# Antibody mutations against cytochrome b-c1 complex subunit 7

The target is cytochrome b-c1 complex subunit 7: MSSFLQSLLDPKKSWLASLHMKALTTRLRKYGLRYDDLYDPYYDLDIKEALNRLPREIVDARNQRLKRAMDLSMKHEYLPEDLQKMQTPFRSYLQDMLALVKKERAEREALGALPLYQRTIP

The starting antibody Fv, numbered sequentially along each chain (H: heavy, L: light, target residues unprefixed): VH: QVQLVQSGAEVKKPGASVKVSCKASGYEFTDYAIHWVRQAPGQGLEWMGYINPVLDNTKYAQNFQDRVTMTRDTSISTAYMELSRLRSDDTAVYYCARDMGIFPTRGILDYWGQGTTVTVSS VL: DIVMSQSPSSLSASVGDRVTITCKSSQSLYNSLFKINGLAWYQQKPGKSPKLLIYWASSLQSGVPDRFSGSGSGTDFTLTISSLQPEDFATYYCQQYYRLPTFGQGTKLEIK

Folding the sequences together gives this model.
Amino acid sequence: MSSFLQSLLDPKKSWLASLHMKALTTRLRKYGLRYDDLYDPYYDLDIKEALNRLPREIVDARNQRLKRAMDLSMKHEYLPEDLQKMQTPFRSYLQDMLALVKKERAEREALGALPLYQRTIP
Amino acid sequence: QVQLVQSGAEVKKPGASVKVSCKASGYEFTDYAIHWVRQAPGQGLEWMGYINPVLDNTKYAQNFQDRVTMTRDTSISTAYMELSRLRSDDTAVYYCARDMGIFPTRGILDYWGQGTTVTVSS
Amino acid sequence: DIVMSQSPSSLSASVGDRVTITCKSSQSLYNSLFKINGLAWYQQKPGKSPKLLIYWASSLQSGVPDRFSGSGSGTDFTLTISSLQPEDFATYYCQQYYRLPTFGQGTKLEIK
């Protein structure tokens, strides 16, 4: 069995990943955030484009969660525990659109390299 | 107590690469992005890029895009910055810094490492 | 990239003086969703790492004396030190984080 395959079966590495996910989940619940809320459209044009394509109600809900998290952070507070329990931090809304935007950009870049190639030889 | 401890000074020849480490302690490493900022002797601060350890994504300043790689090892709470094809004008102090923000108002650098002096000379 | 321009590049002042340092951005730093400006100020003493003074243009970082204040919005920002102390002689940087971060070139504050 290769050392790579044995590392996938290593309980210590799987246990550490579980601890990081647990810590992330706890922090997201404390601020009422989802994982997808952490993607920053000001730092990444693909994120900006993906958000522009999403339905307005999804973007508005995202913005409301971000406003609330910002207010809590500025006050050094967390959501009440009852509200923390109601959070769905891994309910995705962005990943499929982001993958589509990235695929389309890669296709445009590949086609941008082809025009001169196509002109020279059939 | 939040602390960022960087690797020791490096002396390199032109054309070589350097990899600087930044070990974080006193907080949940995956909750905060790590930025890298450099300062040439007698010069100002120059932002190089960041890595978000939970999203495992990076953004680099345009003038470093083709030479810099930022990585992390969450198991030891350590971020890395590798700069390749070194030139004499890469001689600088290199800092890691923690991003205070949880979400899209990022880039507030509240804790800084002690700096790593990299000297590039023939 | 958003270009940050500081003024002056250097100045000399005496203990007790009121000092202002300005920072101008090539585009607005105002985030209308959060109603904040994406601007921070840092202090750096020789041989030391930068220290965060002010964020969101006007919010004072914990542990920073209240003689430091920040003001401004949009493209024009000011750091004010109301009564200089001996420990305030340093280089000061503004930094925007409305987009990918960029720093001003710095303002060196020297003792007269």

All structures and changes in binding described here are predictions, not measurements.

## CDR-H2 and CDR-L3

Q: Would H:Y50D help or hurt the interaction with the target?

A: It is predicted to hurt badly. In CDR-H2, H:Y50 rests against the target's Y43, and with aspartate the antibody cannot be placed reliably. A short, charged side chain is probably a poor substitute for ring-to-ring packing.

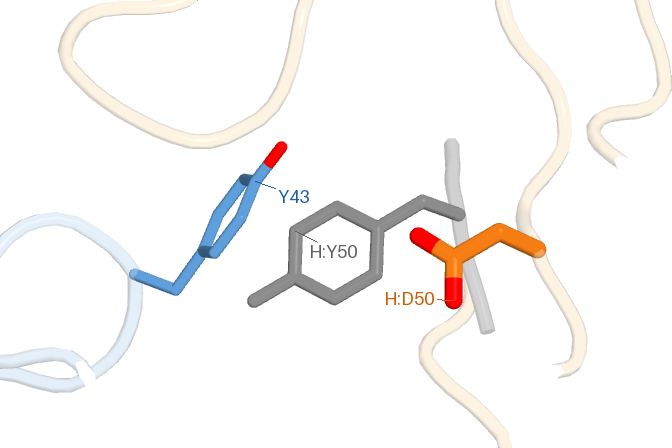
H:Y50D beside target Y43, with the old side chain in gray, the new one in orange and the target in blue. In every panel, a dashed line is a polar contact in that particular model; the text follows the consensus of the predictions, so the two can differ.

Q: Does H:T58I reduce the binder's affinity for the target?

A: No, it raises the predicted affinity, and this candidate becomes the parent sequence. Neither threonine nor isoleucine at this CDR-H2 position keeps in touch with the target, so the contacts do not explain the gain.

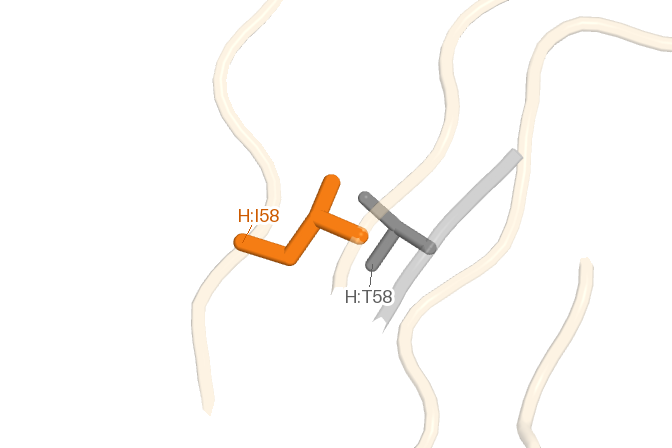
H:T58I, with no target residue near enough to draw.

Q: Does the L:Y98R candidate still hold onto the target as well as before?

A: Yes, about as well in the prediction. The CDR-L3 tyrosine lies against Y42, and arginine keeps that contact while adding a hydrogen bond to it. The bond may only compensate for the lost ring. The parent sequence keeps tyrosine.

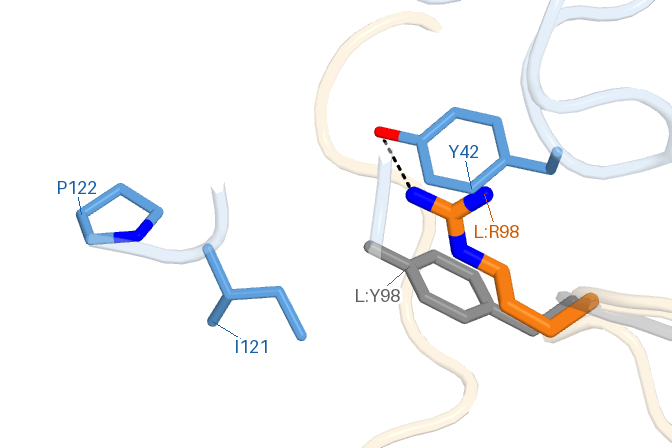
L:Y98R with target Y42, I121 and P122.

## The CDR3 loops

Q: Can H:G101W be regarded as beneficial for engagement of the target?

A: No, it is predicted to be detrimental. The glycine backbone in CDR-H3 hydrogen-bonds to R27, whereas tryptophan only grazes S73. Although L:F34 gains contact with K67, the bulky ring probably disturbs the loop's fit at R27.

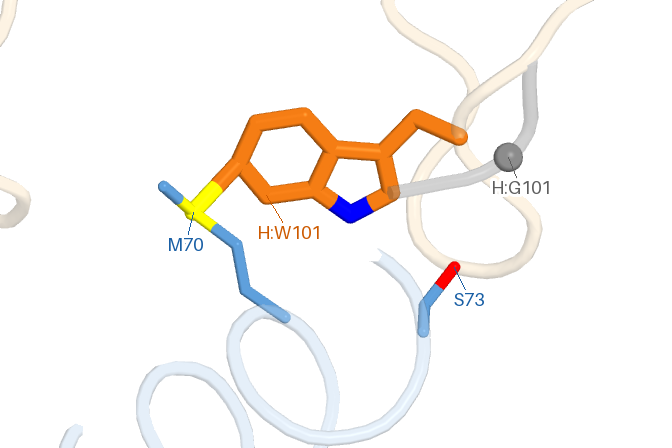
H:G101W with target M70 and S73, the old binder overlaid on the new pose.

Q: True or false: H:G107D strengthens binding to the target?

A: False; modelled binding gets much weaker. This CDR-H3 glycine just brushes Y43, and aspartate leaves no dependable binding arrangement. There may be no room for a charged side chain, or the loop may need a backbone shape that glycine adopts easily.

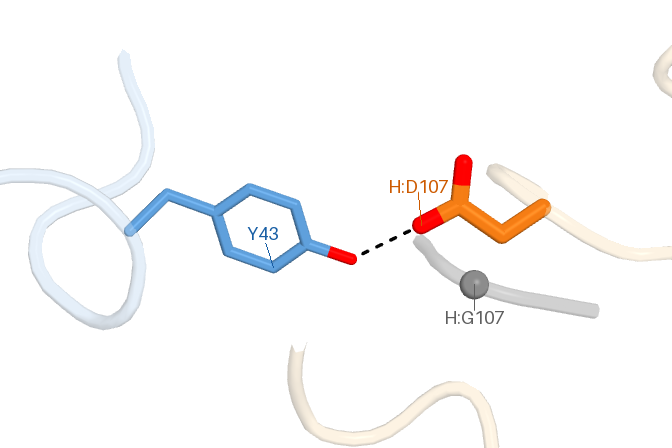
H:G107D beside target Y43.

Q: What does L:L100G do to the binder's affinity for the target?

A: It sharply lowers the computed affinity. The CDR-L3 leucine presses against Y43, and without its side chain the position of the antibody becomes uncertain. Together with H:Y50D and H:G107D, this suggests that Y43 needs a snug, largely nonpolar seat between the chains.

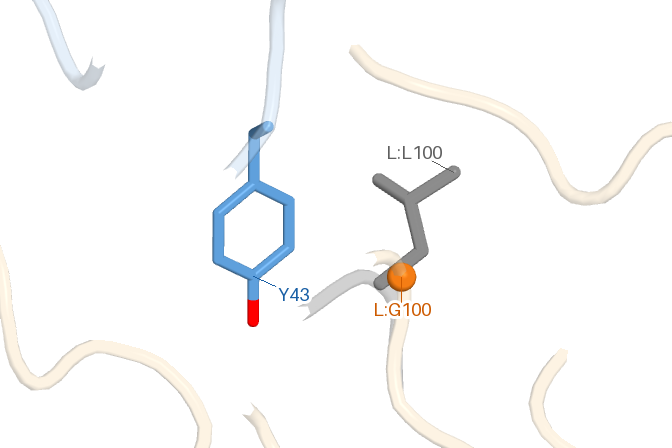
L:L100G beside target Y43.

Q: Would H:P104V help or hurt the interaction with the target?

A: It is expected to hurt a great deal. In the parent sequence, this CDR-H3 proline sits against M70. Valine meets L38 and L66 instead, and the antibody shifts.

New contacts form, including a hydrogen bond from H:Y32 to S73, but H:E28 and H:T30 lose H20, and H:V54 loses L24. Proline's rigid ring plausibly holds the loop in a shape that suits the wider interface.

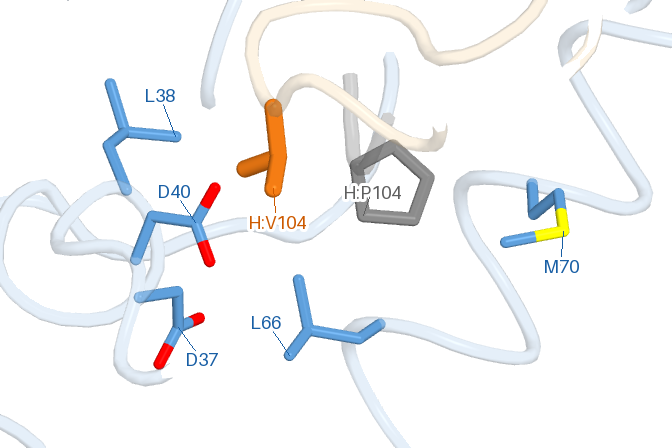
H:P104V among target D37, L38, D40, L66 and M70.

## The loops around L38 and Y42

Q: Does H:P53L reduce the binder's affinity for the target?

A: No, predicted affinity rises, and the mutation joins H:T58I in the parent sequence. Neither residue makes a lasting target contact. Elsewhere, H:I102 gains packing against L38, while H:E28 loses its hydrogen bond to H20. The benefit may be indirect, with CDR-H2 settling differently once freed from proline.

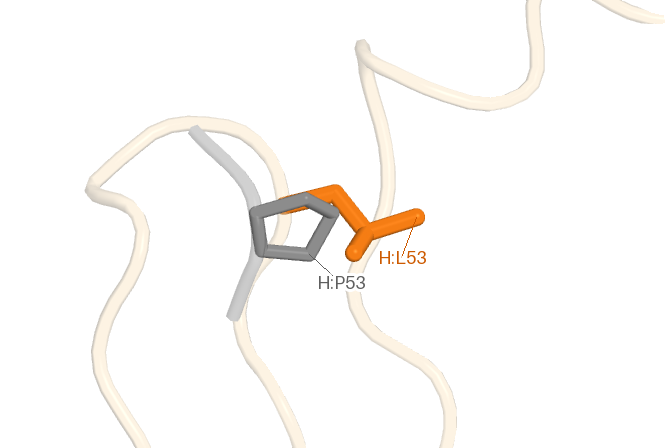
H:P53L, with no target residue close enough to show.

Q: Does the H:I102L candidate still hold onto the target as well as before?

A: Yes, and even better in the model, so the mutation is kept. Isoleucine in CDR-H3 touches L38, while leucine reaches both L38 and R27. Moving the side-chain branch outward seems to improve the fit without adding bulk.

H:F103 also gains P41, and L:N31 hydrogen-bonds to Y42. These gains apparently outweigh L:W56 losing M70 and L:R99 approaching the similarly charged K48.

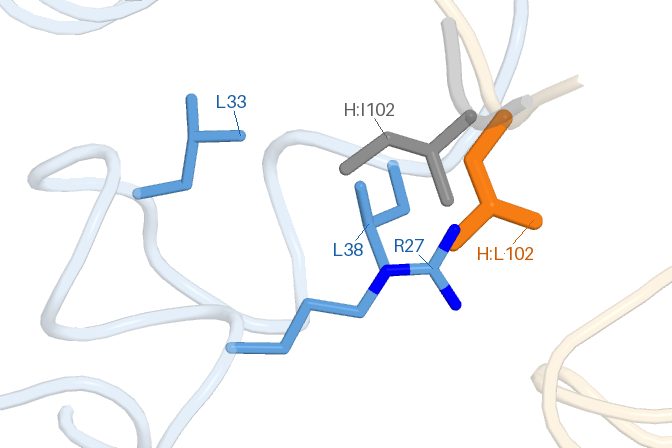
H:I102L with target R27, L33 and L38.

Q: Can H:M100A be regarded as beneficial for engagement of the target?

A: No, it is predicted to be highly detrimental. Neither residue steadily touches the target, yet H:F103 and L:N31 both lose their hold on Y42, even as H:D31 gains R27 and L:W56 regains M70. Methionine's bulk may support CDR-H3 from within.

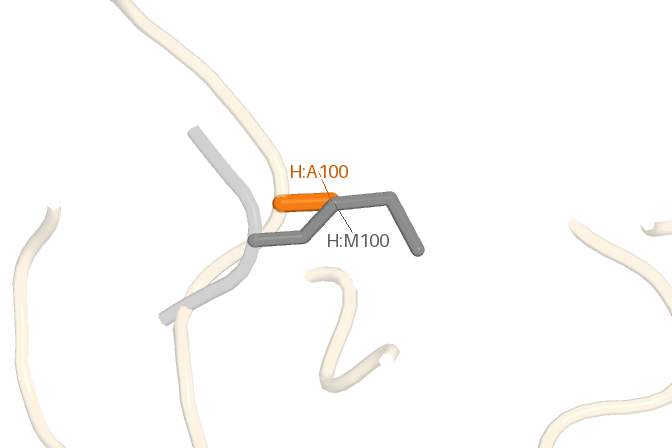
H:M100A, with no target residue within drawing range.

Q: True or false: L:Y98R, made in the current parent sequence, strengthens binding to the target?

A: False; predicted binding gets weaker. Arginine again keeps the packing against Y42 and adds a hydrogen bond. This time, however, H:F103 leaves D40, P41 and Y42 for target L33, a loss that a salt bridge gained between H:D31 and R27 apparently cannot offset. A previously neutral mutation can become costly once other positions change.

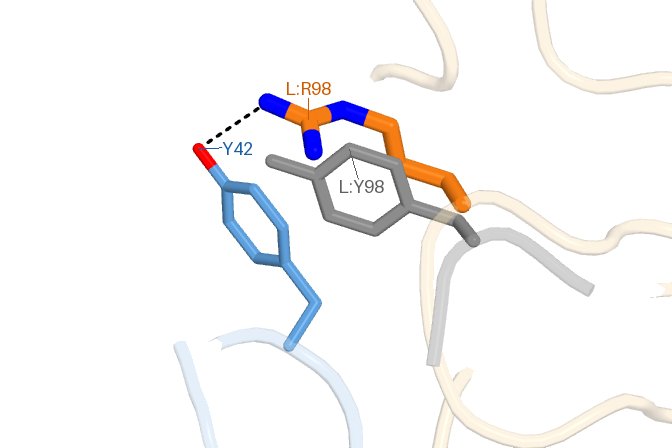
L:Y98R beside target Y42.

Q: What does H:L55W do to the binder's affinity for the target?

A: It greatly lowers the modelled affinity. The CDR-H2 leucine nestles against Y35, L38 and Y39. Tryptophan instead lies against R27, L28 and L38, while H:L102 loses R27 and L38, and H:F103 loses L38. The large ring appears to crowd CDR-H3 off its own patch.

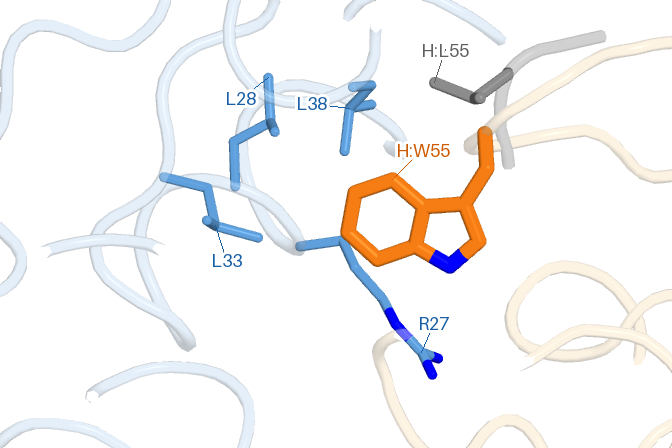
H:L55W with target R27, L28, L33 and L38, the old binder overlaid on the new pose.

## The CDR1 loops and CDR-H3

Q: Would H:D31L help or hurt the interaction with the target?

A: It is predicted to help, and it enters the parent sequence. Before the mutation, this CDR-H1 aspartate holds R27 through a backbone hydrogen bond. Leucine keeps that bond and adds packing against A23, L24 and R27, while L:W56 recovers M70. Despite its arginine, this face of the target helix seems to suit a nonpolar partner.

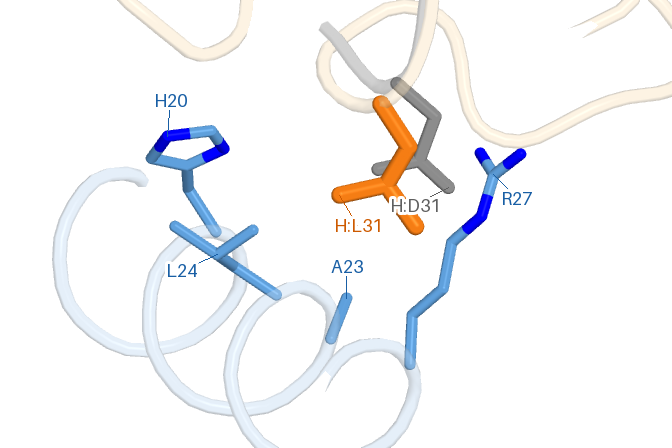
H:D31L with target H20, A23, L24 and R27.

Q: Does L:F34W reduce the binder's affinity for the target?

A: Yes, it reduces the computed affinity. Tryptophan in CDR-L1 keeps phenylalanine's contacts with L66 and M70 and adds K67. Other contacts appear too, including L:I36 with M70, but H:T105 loses M70, and H:F103 and L:N31 lose their packing and hydrogen bond, respectively, at Y42. The larger ring probably unsettles its neighbours.

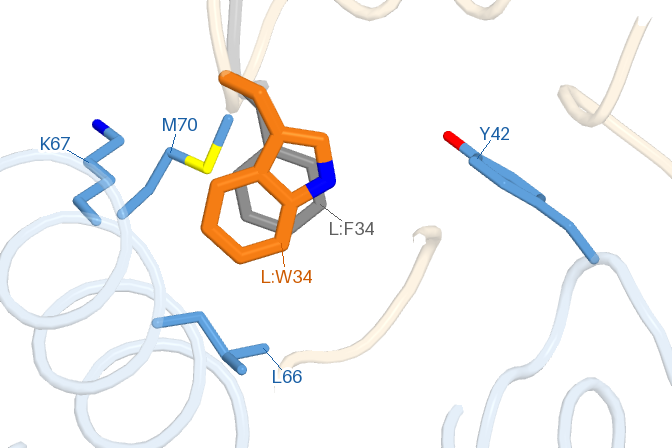
L:F34W with target Y42, L66, K67 and M70.

Q: Does the H:M100W candidate still hold onto the target as well as before?

A: Yes, it is expected to hold about as well, and methionine stays. Both residues only skim R27, though H:Y32 gains packing there. Set beside the alanine result, this suggests that the position needs bulk more than a particular shape.

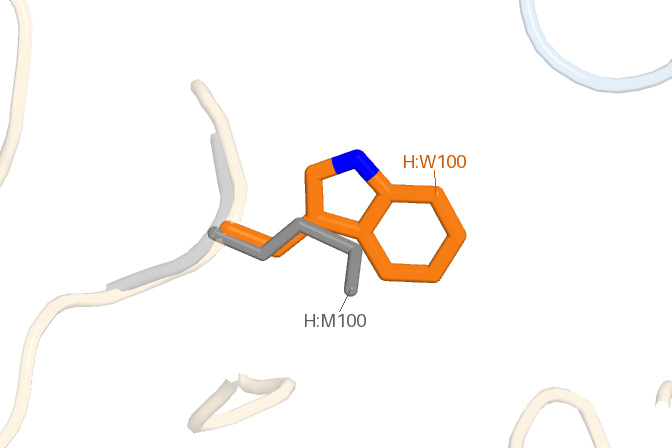
H:M100W, with no target residue near enough to draw.

## The whole interface

The best design carries H:D31L/H:P53L/H:T58I/H:I102L. It has a confidently modelled interface and is predicted to bind far better than the starting antibody.

Its sequence: VH: QVQLVQSGAEVKKPGASVKVSCKASGYEFTLYAIHWVRQAPGQGLEWMGYINLVLDNIKYAQNFQDRVTMTRDTSISTAYMELSRLRSDDTAVYYCARDMGLFPTRGILDYWGQGTTVTVSS VL: DIVMSQSPSSLSASVGDRVTITCKSSQSLYNSLFKINGLAWYQQKPGKSPKLLIYWASSLQSGVPDRFSGSGSGTDFTLTISSLQPEDFATYYCQQYYRLPTFGQGTKLEIK

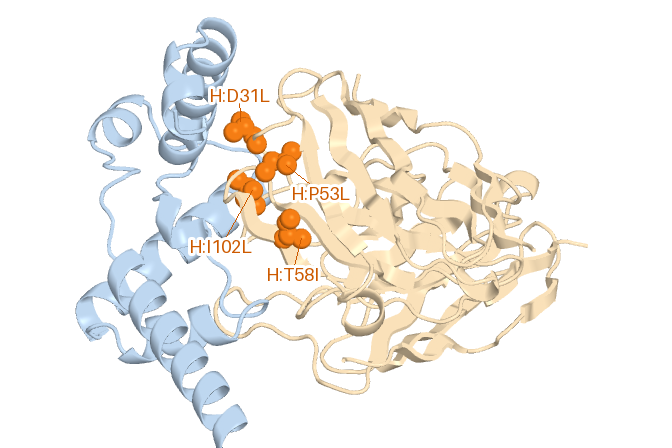
The final complex, with the target in pale blue, the binder in pale orange and the mutated side chains as orange spheres.

The predictions favor close, mostly nonpolar packing. Target Y43 is best served by the ring of H:Y50 and the aliphatic H:R106 stem and L:L100 side chain, with H:G107 left as glycine. Y42 is held by the rings of H:F103 and L:Y98 and a hydrogen bond from L:N31. Leucines at H:31, H:55 and H:102 suit the surface from A23 to Y39, while rigid H:P104 and aromatic L:F34 cover L66 and M70. Salt bridges from H:K59 to D44 and from H:R106 to D40 complete the site, though no candidate tests them.

Behind the contacts, the predictions favor H:L53, H:I58 and a bulky residue at H:100. They disfavor aspartate or lost packing beside Y43, tryptophan at H:55, H:101 or L:34, and new contacts that come at the cost of H:F103's place against Y42.